# An antibody Fv against a helix-hairpin-helix protein

The starting design was an antibody Fv, a pair of heavy-chain and light-chain variable domains, modelled against a helix-hairpin-helix domain-containing protein from Ferrimonas lipolytica. All structures and binding outcomes here came from prediction, and none was measured.

Target sequence: MSADKGTTTAAVKAPVSATSKAQSSKNRVNINSASATQLANGLTGIGAKKAQAIVEFRSTHGKFKNINELSKVKGIGAELIAKNIERIAL

Starting design: VH: EVQLVESGGGLVQPGGSLRLSCAASGFTSSDYWGHWVRQAPGKGLEWVASILVDVSRTSYADSVKGRFTISADTSKNTAYLQMNSLRAEDTAVYYCARRELSYDDDSKLPMYWGQGTLVTVSS VL: DIQMTQSPSSLSASVGDRVTITCRASQSISSRFAWYQQKPGKAPKLLIYSATTLQSGVPSRFSGSRSGTDFTLTISSLQPEDFATYYCQQFNVILLIMTFGQGTKVEIK

Modelled complex:
């Protein structure tokens, strides 16, 4: 399935982990402030290359406003987001 | 050669319970989406429940919420559907289905289906 | 709210005809799409996944296409074994919601 990946912009707007941030922030990785190493260690299926792509994306495009904007990062699609939804903080 | 085999169907009275099993073999990944889909006699396909197995995230059709529970035991490579408070309208063939999770952006992975197991809810 | 509208609900066709079945999704963000064939007493058989990818072992007369949220299954030259019911299916991988079209029965005539 390439349709969701091919469009890649702000397509997913699920109300996700931001609403529960205060309850479990110690167990989650902040995608706006974590280092590439912290991202790779804290997120499943996101290794060094994908973690670096997250850091590069936010440095050139600004902070992520919601979890769905991760799909704009090369190599990160809806299935990886689905797997990590409860591990992500903003 | 991949295979899904459902079991646990049968005749049950309204208000009763059944547990369906979906035994899998031949798959190479433990990261997957598990599904239950049912088909009442003469009717179309109806989604029942899904699980993203590794993280145990689940979802249910409105018609079964609060009565059915999907789960998986990765050590047995088996998914389950616990059905409680059964009603006549739950009578159907129940199919399990499974699709491996893609870590790549390219989601060209097929969904596999079992043969179905019949559940009949009747007094 | 994810809905699939499949049309037609039935059609009659002759061997050799080109058959087109359509499905319209209410939205397709984060979704995966498939087409299935089902014969009486059998489990659904996957024909097309990822909207356009032909499943292994499925004849090349079957094809899938997509334009936005409109999905089409085409059988280029109908064969006797193709008389069956066909379903479209969408699965939203973020919300974990699966939806089927109501089905299209393809009959001989």
């Amino acid at each position: 399935m390439s349709a969701d990946k091919g469009t890649t912009t702000a397509a997913v707007k699920a109300p996700v982990s931001a609403t529960s941030k205060a309850q479990s922030s110690k167990n989650r990785v902040n995608i706006n402030s974590a280092s590439a190493t912290q991202l790779a260690n804290g997120l499943t299926g996101i290794g060094a290359k994908k973690a670096q792509a997250i850091v590069e994306f936010r440095s050139t495009h600004g902070k992520f406003k919601n979890i769905n904007e991760l799909s704009k990062v090369k190599g990160i699609g809806a299935e990886l987001i689905a797997k990590n939804i409860e591990r992500i903080a903003l | 050669e991949v295979q899904l085999v459902e079991s646990g169907g049968g005749l049950v009275q309204p208000g009763g319970s059944l547990r369906l099993s979906c035994a899998a073999s031949g798959f190479t990944s433990s990261d997957y989406w598990g599904h239950w889909v049912r088909q009442a006699p003469g009717k179309g396909l109806e989604w029942v429940a899904s699980i993203l197995v590794d993280v145990s995230r689940t979802s249910y059709a409105d018609s079964v919420k609060g009565r059915f529970t999907i789960s998986a035991d990765t050590s047995k490579n088996t998914a389950y559907l616990q059905m409680n408070s059964l009603r006549a309208e739950d009578t159907a063939v129940y199919y399990c289905a499974r699709r491996e999770l893609s870590y790549d952006d390219d989601s060209k992975l097929p969904m596999y289906w079992g043969q179905g197991t019949l559940v009949t809810v009747s007094s | 709210d994810i809905q699939m509208t499949q049309s037609p609900s039935s059609l009659s066709a002759s061997v050799g005809d080109r058959v087109t079945i359509t499905c319209r999704a209410s939205q397709s963000i984060s979704s995966r799409f498939a087409w299935y064939q089902q014969k009486p007493g059998k489990a659904p058989k996957l024909l097309i996944y990822s909207a356009t990818t032909l499943q292994s072992g499925v004849p090349s007369r079957f094809s899938g296409s997509r334009s936005g949220t409109d999905f089409t299954l085409t059988i280029s030259s109908l064969q006797p074994e193709d008389f069956a019911t066909y379903y479209c299916q969408q699965f939203n991988v973020i919300l974990l919601i699966m939806t089927f079209g109501q089905g299209t029965k393809v009959e001989i005539k």

Residues are numbered sequentially along each chain, without an antibody numbering scheme.

The Fv sat mainly on the target's helical stretch from Ala78 to Glu86. Target Glu79 formed salt bridges with heavy-chain Arg99 and light-chain Arg32, while target Lys83 paired with heavy-chain Asp31 and Asp54. Heavy-chain Tyr103 reached target Gly45, Lys50, Leu80 and Lys83, and heavy-chain Arg57 lay against target Ile85. Light-chain Val93 and Ile94 added nonpolar contact around target Ala78, Ile81 and Ala82.

Each step edited the running best and was compared with it.

## The loops around target Glu79

Step 1, heavy-chain Ser107Gly, was predicted to strengthen binding. The serine, in CDR-H3, had made no lasting contact with the target, and the glycine only grazed target Glu79. Nearby, heavy-chain Trp33 gained a hydrogen bond to that glutamate. Glycine takes little room and allows unusual backbone angles, so it may have helped the loop settle around Glu79. The edit was carried forward.

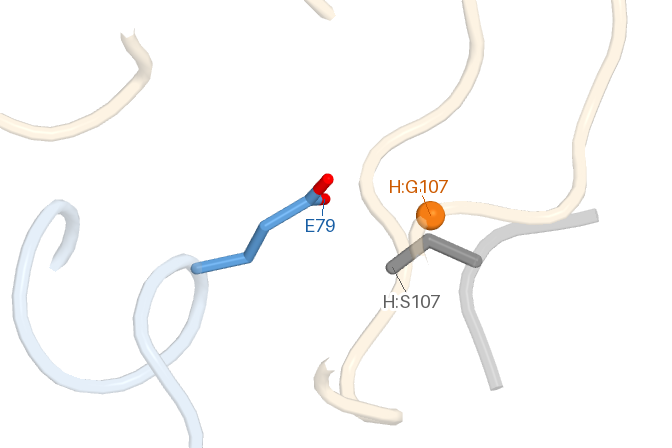
Heavy-chain Ser107Gly near target Glu79, with the old side chain in gray, the new one in orange and target residues in blue. Here and below, any dashes link polar atoms that lie close in one sampled model; the text goes by what most predictions agree on, which may be fewer bonds.

Step 2, light-chain Arg32Ile/Val93Asn, ranked far lower and was dropped. Arg32 in CDR-L1 had formed a salt bridge with target Glu79, and Val93 in CDR-L3 had rested on target Ala78 and Glu79. The variant could not be placed on the target with confidence, so its contacts are unknown. Removing a charge partner and making a nonpolar contact polar could each have done harm.

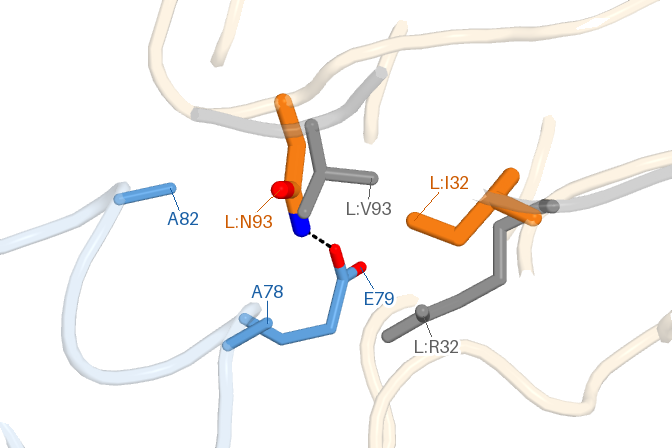
Light-chain Arg32Ile/Val93Asn with target Ala78, Glu79 and Ala82.

Step 3 combined heavy-chain Leu101Phe with light-chain Ser30Asn and ranked higher. In the running best, Leu101 in CDR-H3 had lain against target Glu79. As the pose shifted, the phenylalanine covered both Glu79 and Lys83, plausibly because a broad ring suits the carbon stems of those charged side chains. Light-chain Ser30 had brushed target Asn68 and Ala78, and the asparagine brushed only Ala78. Both edits were kept, though their separate contributions are unknown.

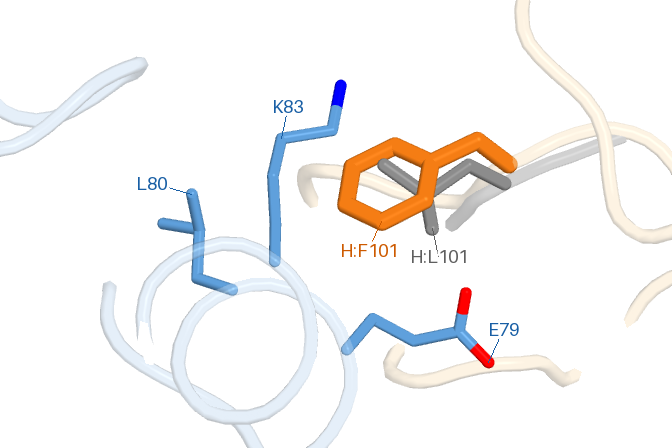
Heavy-chain Leu101Phe beside target Glu79, Leu80 and Lys83.

In step 4, light-chain Arg32Tyr left the ranking about level. The salt bridge to target Glu79 gave way to a hydrogen bond and packing against the same residue. The Fv moved, bringing heavy-chain Asp105 against target Gly75 and Ile76 and taking light-chain Ile94 off target Ala78. A neutral hydrogen-bond donor could apparently stand in for the charge here, but the running best kept its arginine.

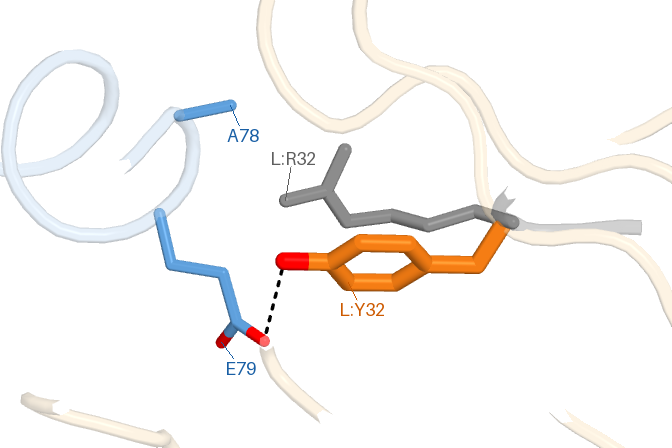
Light-chain Arg32Tyr beside target Ala78 and Glu79.

Step 5, light-chain Leu95His, made little difference to predicted binding and was not kept. This CDR-L3 leucine had only skimmed target Ala11, far along the sequence from the main site. The pose shifted and the histidine found no regular partner, suggesting that the glancing contact had contributed little.

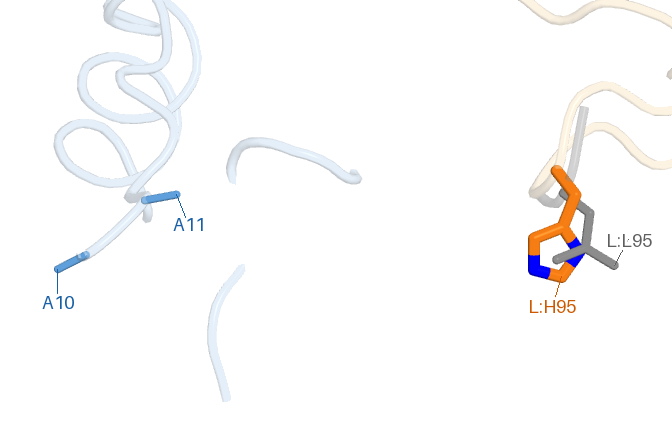
Light-chain Leu95His near target Ala10 and Ala11.

## CDR-H2 and CDR-H3 along the helix

Step 6, heavy-chain Arg57Leu, ranked about the same. The CDR-H2 arginine had donated a hydrogen bond to the backbone of target Ala82 and leaned on Ile85. Leucine cannot make that bond, but it packed against target Ile85 and Glu86. In the altered pose, heavy-chain Val55 met target Lys83, while heavy-chain Trp33 lost its packing on target Glu79 and heavy-chain Ser102 and Tyr103 lost hydrogen bonds. New packing may have offset the losses. Arg57 stayed.

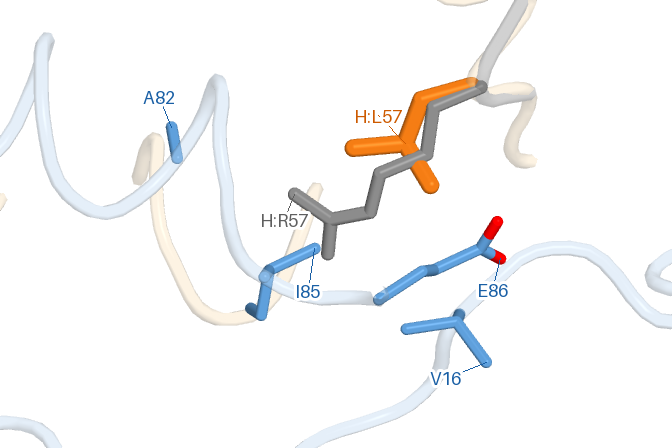
Heavy-chain Arg57Leu with target Ala82, Ile85 and Glu86.

Step 7, heavy-chain Thr58Ile/Arg99Ala, was predicted to weaken binding and was discarded. Thr58 in CDR-H2 had no steady partner, and the isoleucine merely brushed target Thr8. In CDR-H3, alanine gave up Arg99's salt bridge to target Glu79 and offered no contact in return. The pose moved, again bringing heavy-chain Val55 onto target Lys83. The missing salt bridge seems the likelier cause, although this pair could not establish that.

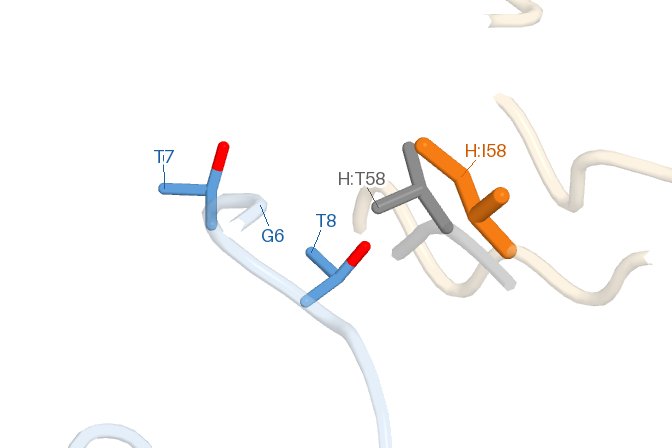
Heavy-chain Thr58Ile near target Gly6, Thr7 and Thr8.

For step 8, heavy-chain Thr58Asn, the ranking hardly moved. The pose shifted, but neither threonine nor asparagine engaged the target. The position tolerated another small polar residue, which leaves the effect of isoleucine there unsettled. The threonine was retained.

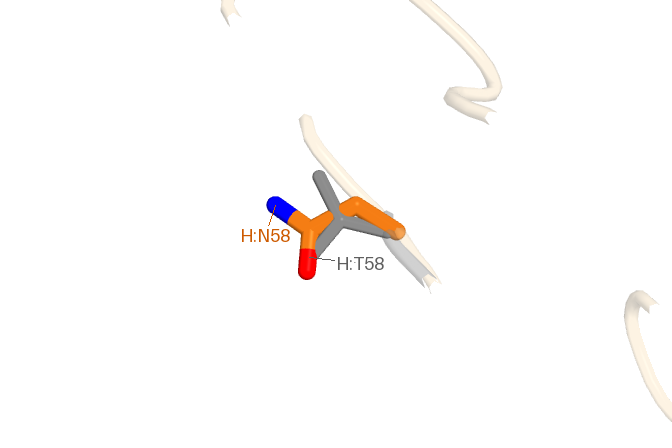
Heavy-chain Thr58Asn, with no target residue close enough to draw.

Step 9, heavy-chain Tyr103Ile, was predicted to strengthen binding. By this stage the CDR-H3 tyrosine was held by a hydrogen bond to target Lys83. The isoleucine instead packed against target Leu80, a natural match between branched, nonpolar side chains that may explain the gain. As the pose adjusted, heavy-chain Asp54 lost its packing on target Lys83, and light-chain Val93 lost its packing on target Glu79. Even light-chain Arg32's salt bridge to Glu79 went, so that bridge appeared dispensable. This variant became the running best.

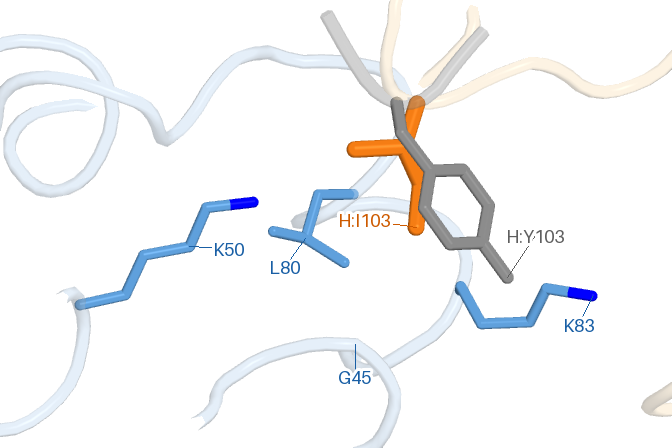
Heavy-chain Tyr103Ile among target Gly45, Lys50, Leu80 and Lys83.

## The rim of the site and the residues behind it

Step 10 paired heavy-chain Met111Thr with light-chain Ser31Thr and ranked about level. These positions, in CDR-H3 and CDR-L1 respectively, had no stable contact with the target before or after. Neither edit was adopted.

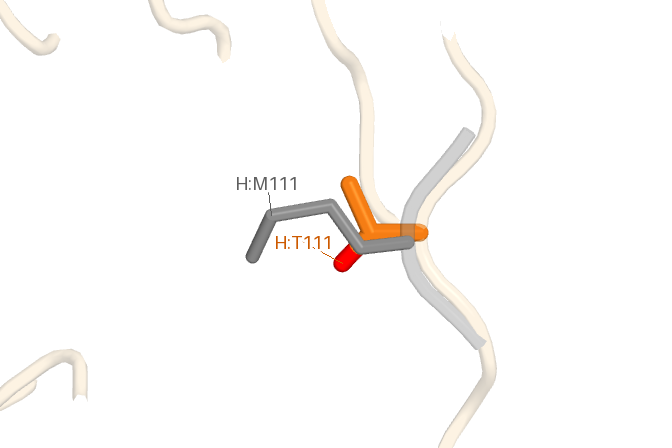
Heavy-chain Met111Thr, with no target residue within drawing range.

Step 11, heavy-chain Arg57Asn with light-chain Arg32Leu, was predicted to weaken binding sharply and was set aside. Arg57 had bonded to the backbone of target Ala82 and lain across Ile85 and Glu86, whereas the shorter asparagine held on to none of them. Light-chain Arg32 was by now only grazing target Ala78 and Glu79, and the leucine grazed Glu79.

Elsewhere, heavy-chain Trp33 and light-chain Val93 came off target Ala82, while heavy-chain Leu52, Asp54 and Phe101 gained packing along the helix. The larger direct loss was at heavy-chain position 57, which makes it the stronger suspect, but neither edit was tested alone.

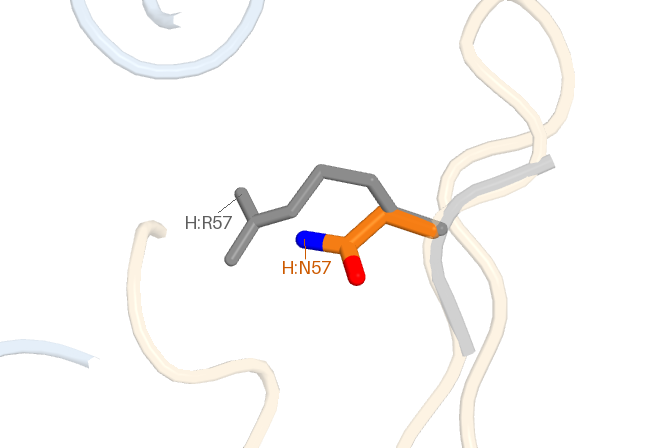
Heavy-chain Arg57Asn, with no target residue near enough to show.

In step 12, heavy-chain Met111Thr on its own left predicted binding essentially unchanged. Both side chains stayed clear of the target, consistent with the neutral pair in step 10. The methionine remained.

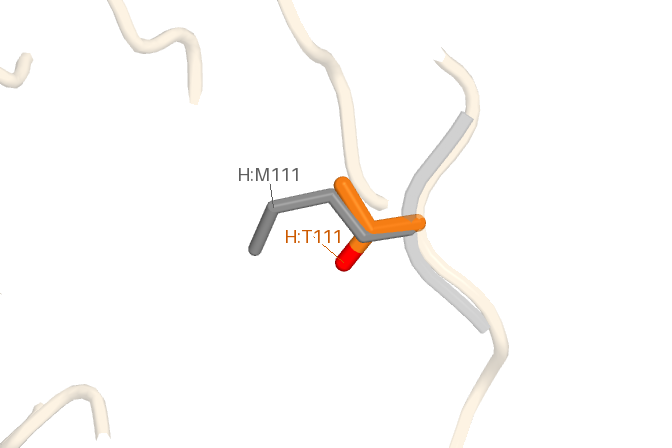
Heavy-chain Met111Thr, without any target residue close enough to appear.

Step 13, light-chain Asn92Asp/Leu96Asn, ranked much like the running best and was not kept. Neither CDR-L3 position held a contact with the target in either form. Heavy-chain Arg57 lost its hydrogen bond to the backbone of target Ala82, hinting, as step 6 had, that this bond was not essential by itself.

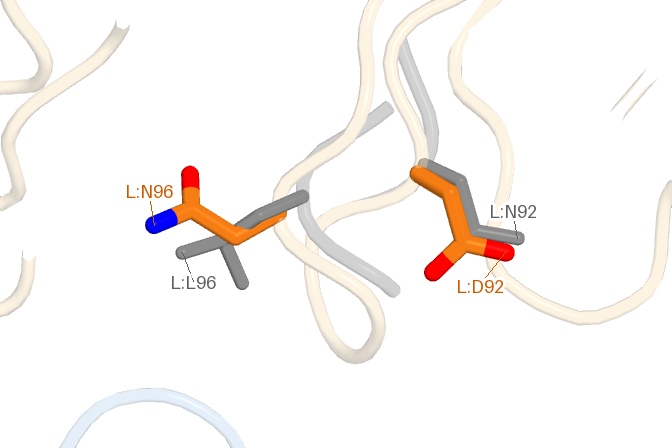
Light-chain Asn92Asp/Leu96Asn, with no target residue in drawing range.

Step 14, light-chain Ser31Thr alone, had no clear effect on the ranking. Threonine adds just a methyl group, and like the serine it had no steady target partner. The running best was unchanged.

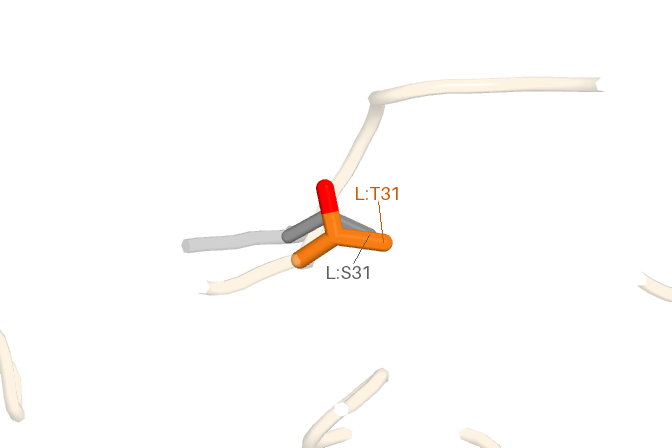
Light-chain Ser31Thr, with no target residue near enough to draw.

## CDR-H2, CDR-L1 and the base of CDR-H3

Step 15, heavy-chain Arg57Tyr, ranked lower and was dropped. The tyrosine still packed on target Ile85 but lost the arginine's contact with Glu86 and its bond to the Ala82 backbone. In the shifted pose, heavy-chain Leu52 gained contact with target Ala82 as light-chain Val93 lost it, and light-chain Asn30 bonded to target Ser71. Leucine had covered both Ile85 and Glu86 without penalty in an earlier design, so a rigid ring may fit this part of the helix less well than an aliphatic chain.

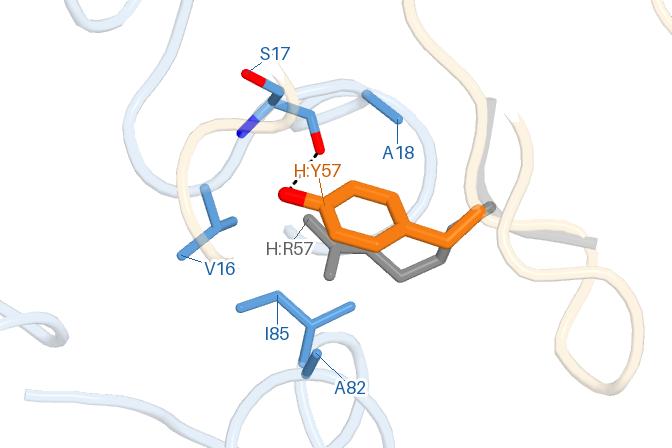
Heavy-chain Arg57Tyr with target Ala82 and Ile85, and Val16, Ser17 and Ala18 nearby.

With light-chain Phe33Leu in step 16, predicted binding held about steady. Neither the ring nor the smaller leucine made lasting contact with the target from this CDR-L1 position. The edit was not carried forward.

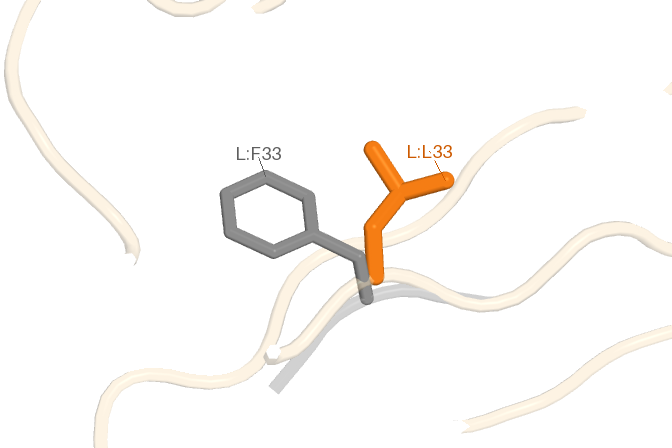
Light-chain Phe33Leu, with no target residue close enough to show.

Step 17 joined heavy-chain Arg57Phe to light-chain Asn30Arg and ranked far lower. In the running best, Arg57 had engaged target Ala82, Ile85 and Glu86, while Asn30 had come to form a hydrogen bond with target Asn68 and rest on Ala78. The variant yielded no reliable binding pose and was discarded. Another ring at heavy-chain position 57 may have fitted poorly, or the long, charged arginine may have disturbed the light-chain contact, or both.

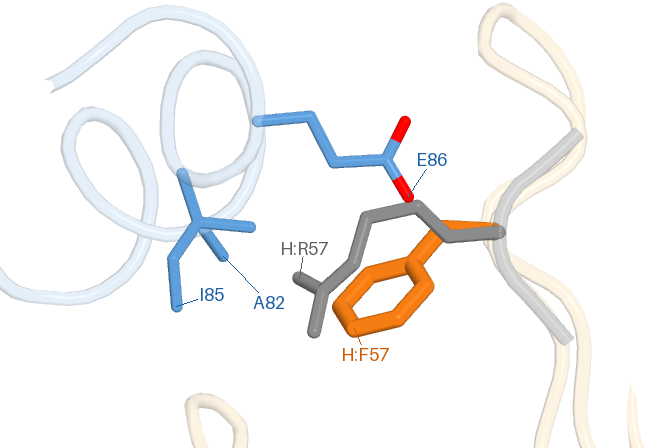
Heavy-chain Arg57Phe with target Ala82, Ile85 and Glu86.

Step 18, heavy-chain Arg99Met, was predicted to weaken binding greatly and was not kept. Methionine is long and flexible but uncharged, and it made no steady contact where arginine had formed a salt bridge with target Glu79. Heavy-chain Ser102 also lost its backbone hydrogen bond to Glu79, and heavy-chain Trp33 and Asp106 lost packing on target Ala82 and Gly77 respectively. Extra packing from CDR-H2 on Ala82 and Lys83 did not compensate. This single edit, in line with step 7, suggests that Arg99's charge anchored the surrounding contacts.

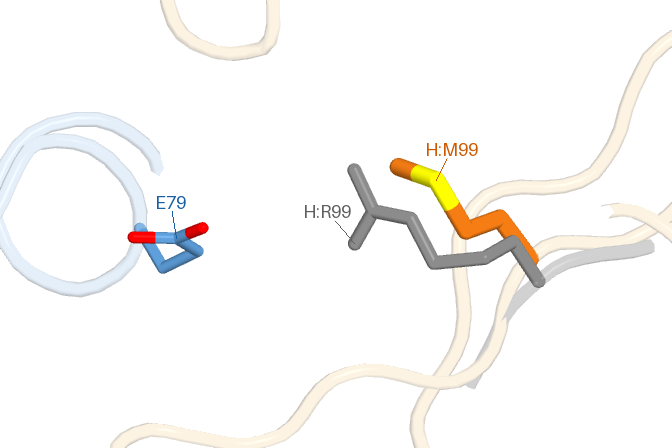
Heavy-chain Arg99Met beside target Glu79.

## What this target wants from a binder

The best design overall came from step 9 and carried heavy-chain Leu101Phe/Tyr103Ile/Ser107Gly with light-chain Ser30Asn. It ranked far higher than the start, and its interface was predicted with confidence.

Final design: VH: EVQLVESGGGLVQPGGSLRLSCAASGFTSSDYWGHWVRQAPGKGLEWVASILVDVSRTSYADSVKGRFTISADTSKNTAYLQMNSLRAEDTAVYYCARREFSIDDDGKLPMYWGQGTLVTVSS VL: DIQMTQSPSSLSASVGDRVTITCRASQSINSRFAWYQQKPGKAPKLLIYSATTLQSGVPSRFSGSRSGTDFTLTISSLQPEDFATYYCQQFNVILLIMTFGQGTKVEIK

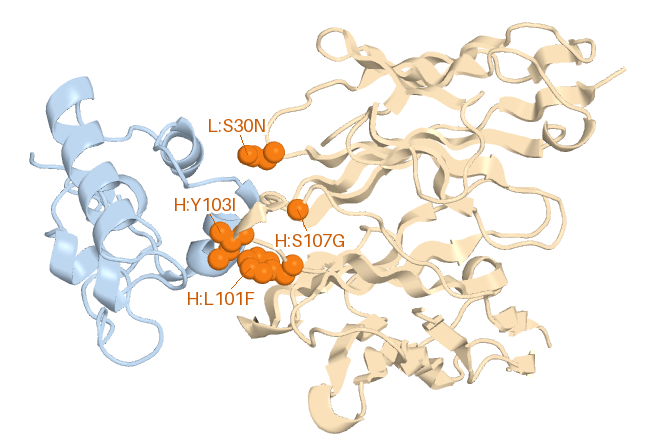
The whole final complex, with the target in pale blue, the binder in pale orange and side chains that differ from the start as orange spheres.

The predictions favor a binder built around target Glu79, with a positive charge at heavy-chain Arg99 and supporting hydrogen bonds from heavy-chain Trp33 and the backbone of Ser102. Heavy-chain Asp31 and Asp54 supplied opposite charges for target Lys83, although neither was varied.

Around those charges, the models favor nonpolar cover. Heavy-chain position 103 did better with isoleucine against target Leu80 than with tyrosine, and glycine was preferred to serine at 107. Heavy-chain Phe101, spanning target Glu79 and Lys83, and light-chain Asn30, facing target Asn68, helped as a pair. Light-chain Val93 and Ile94 covered target Ala78, Ile81 and Ala82. Heavy-chain position 57 suited arginine or leucine, both able to lie across target Ile85 and Glu86.

The predictions argue against removing the charge at heavy-chain position 99 or placing tyrosine at 57. Phenylalanine or asparagine at 57 also deserves caution, as do isoleucine or leucine at light-chain position 32, arginine at light-chain 30 and asparagine at light-chain 93, though these fared badly only in pairs. Edits that stayed out of contact with the target offered no predicted gain.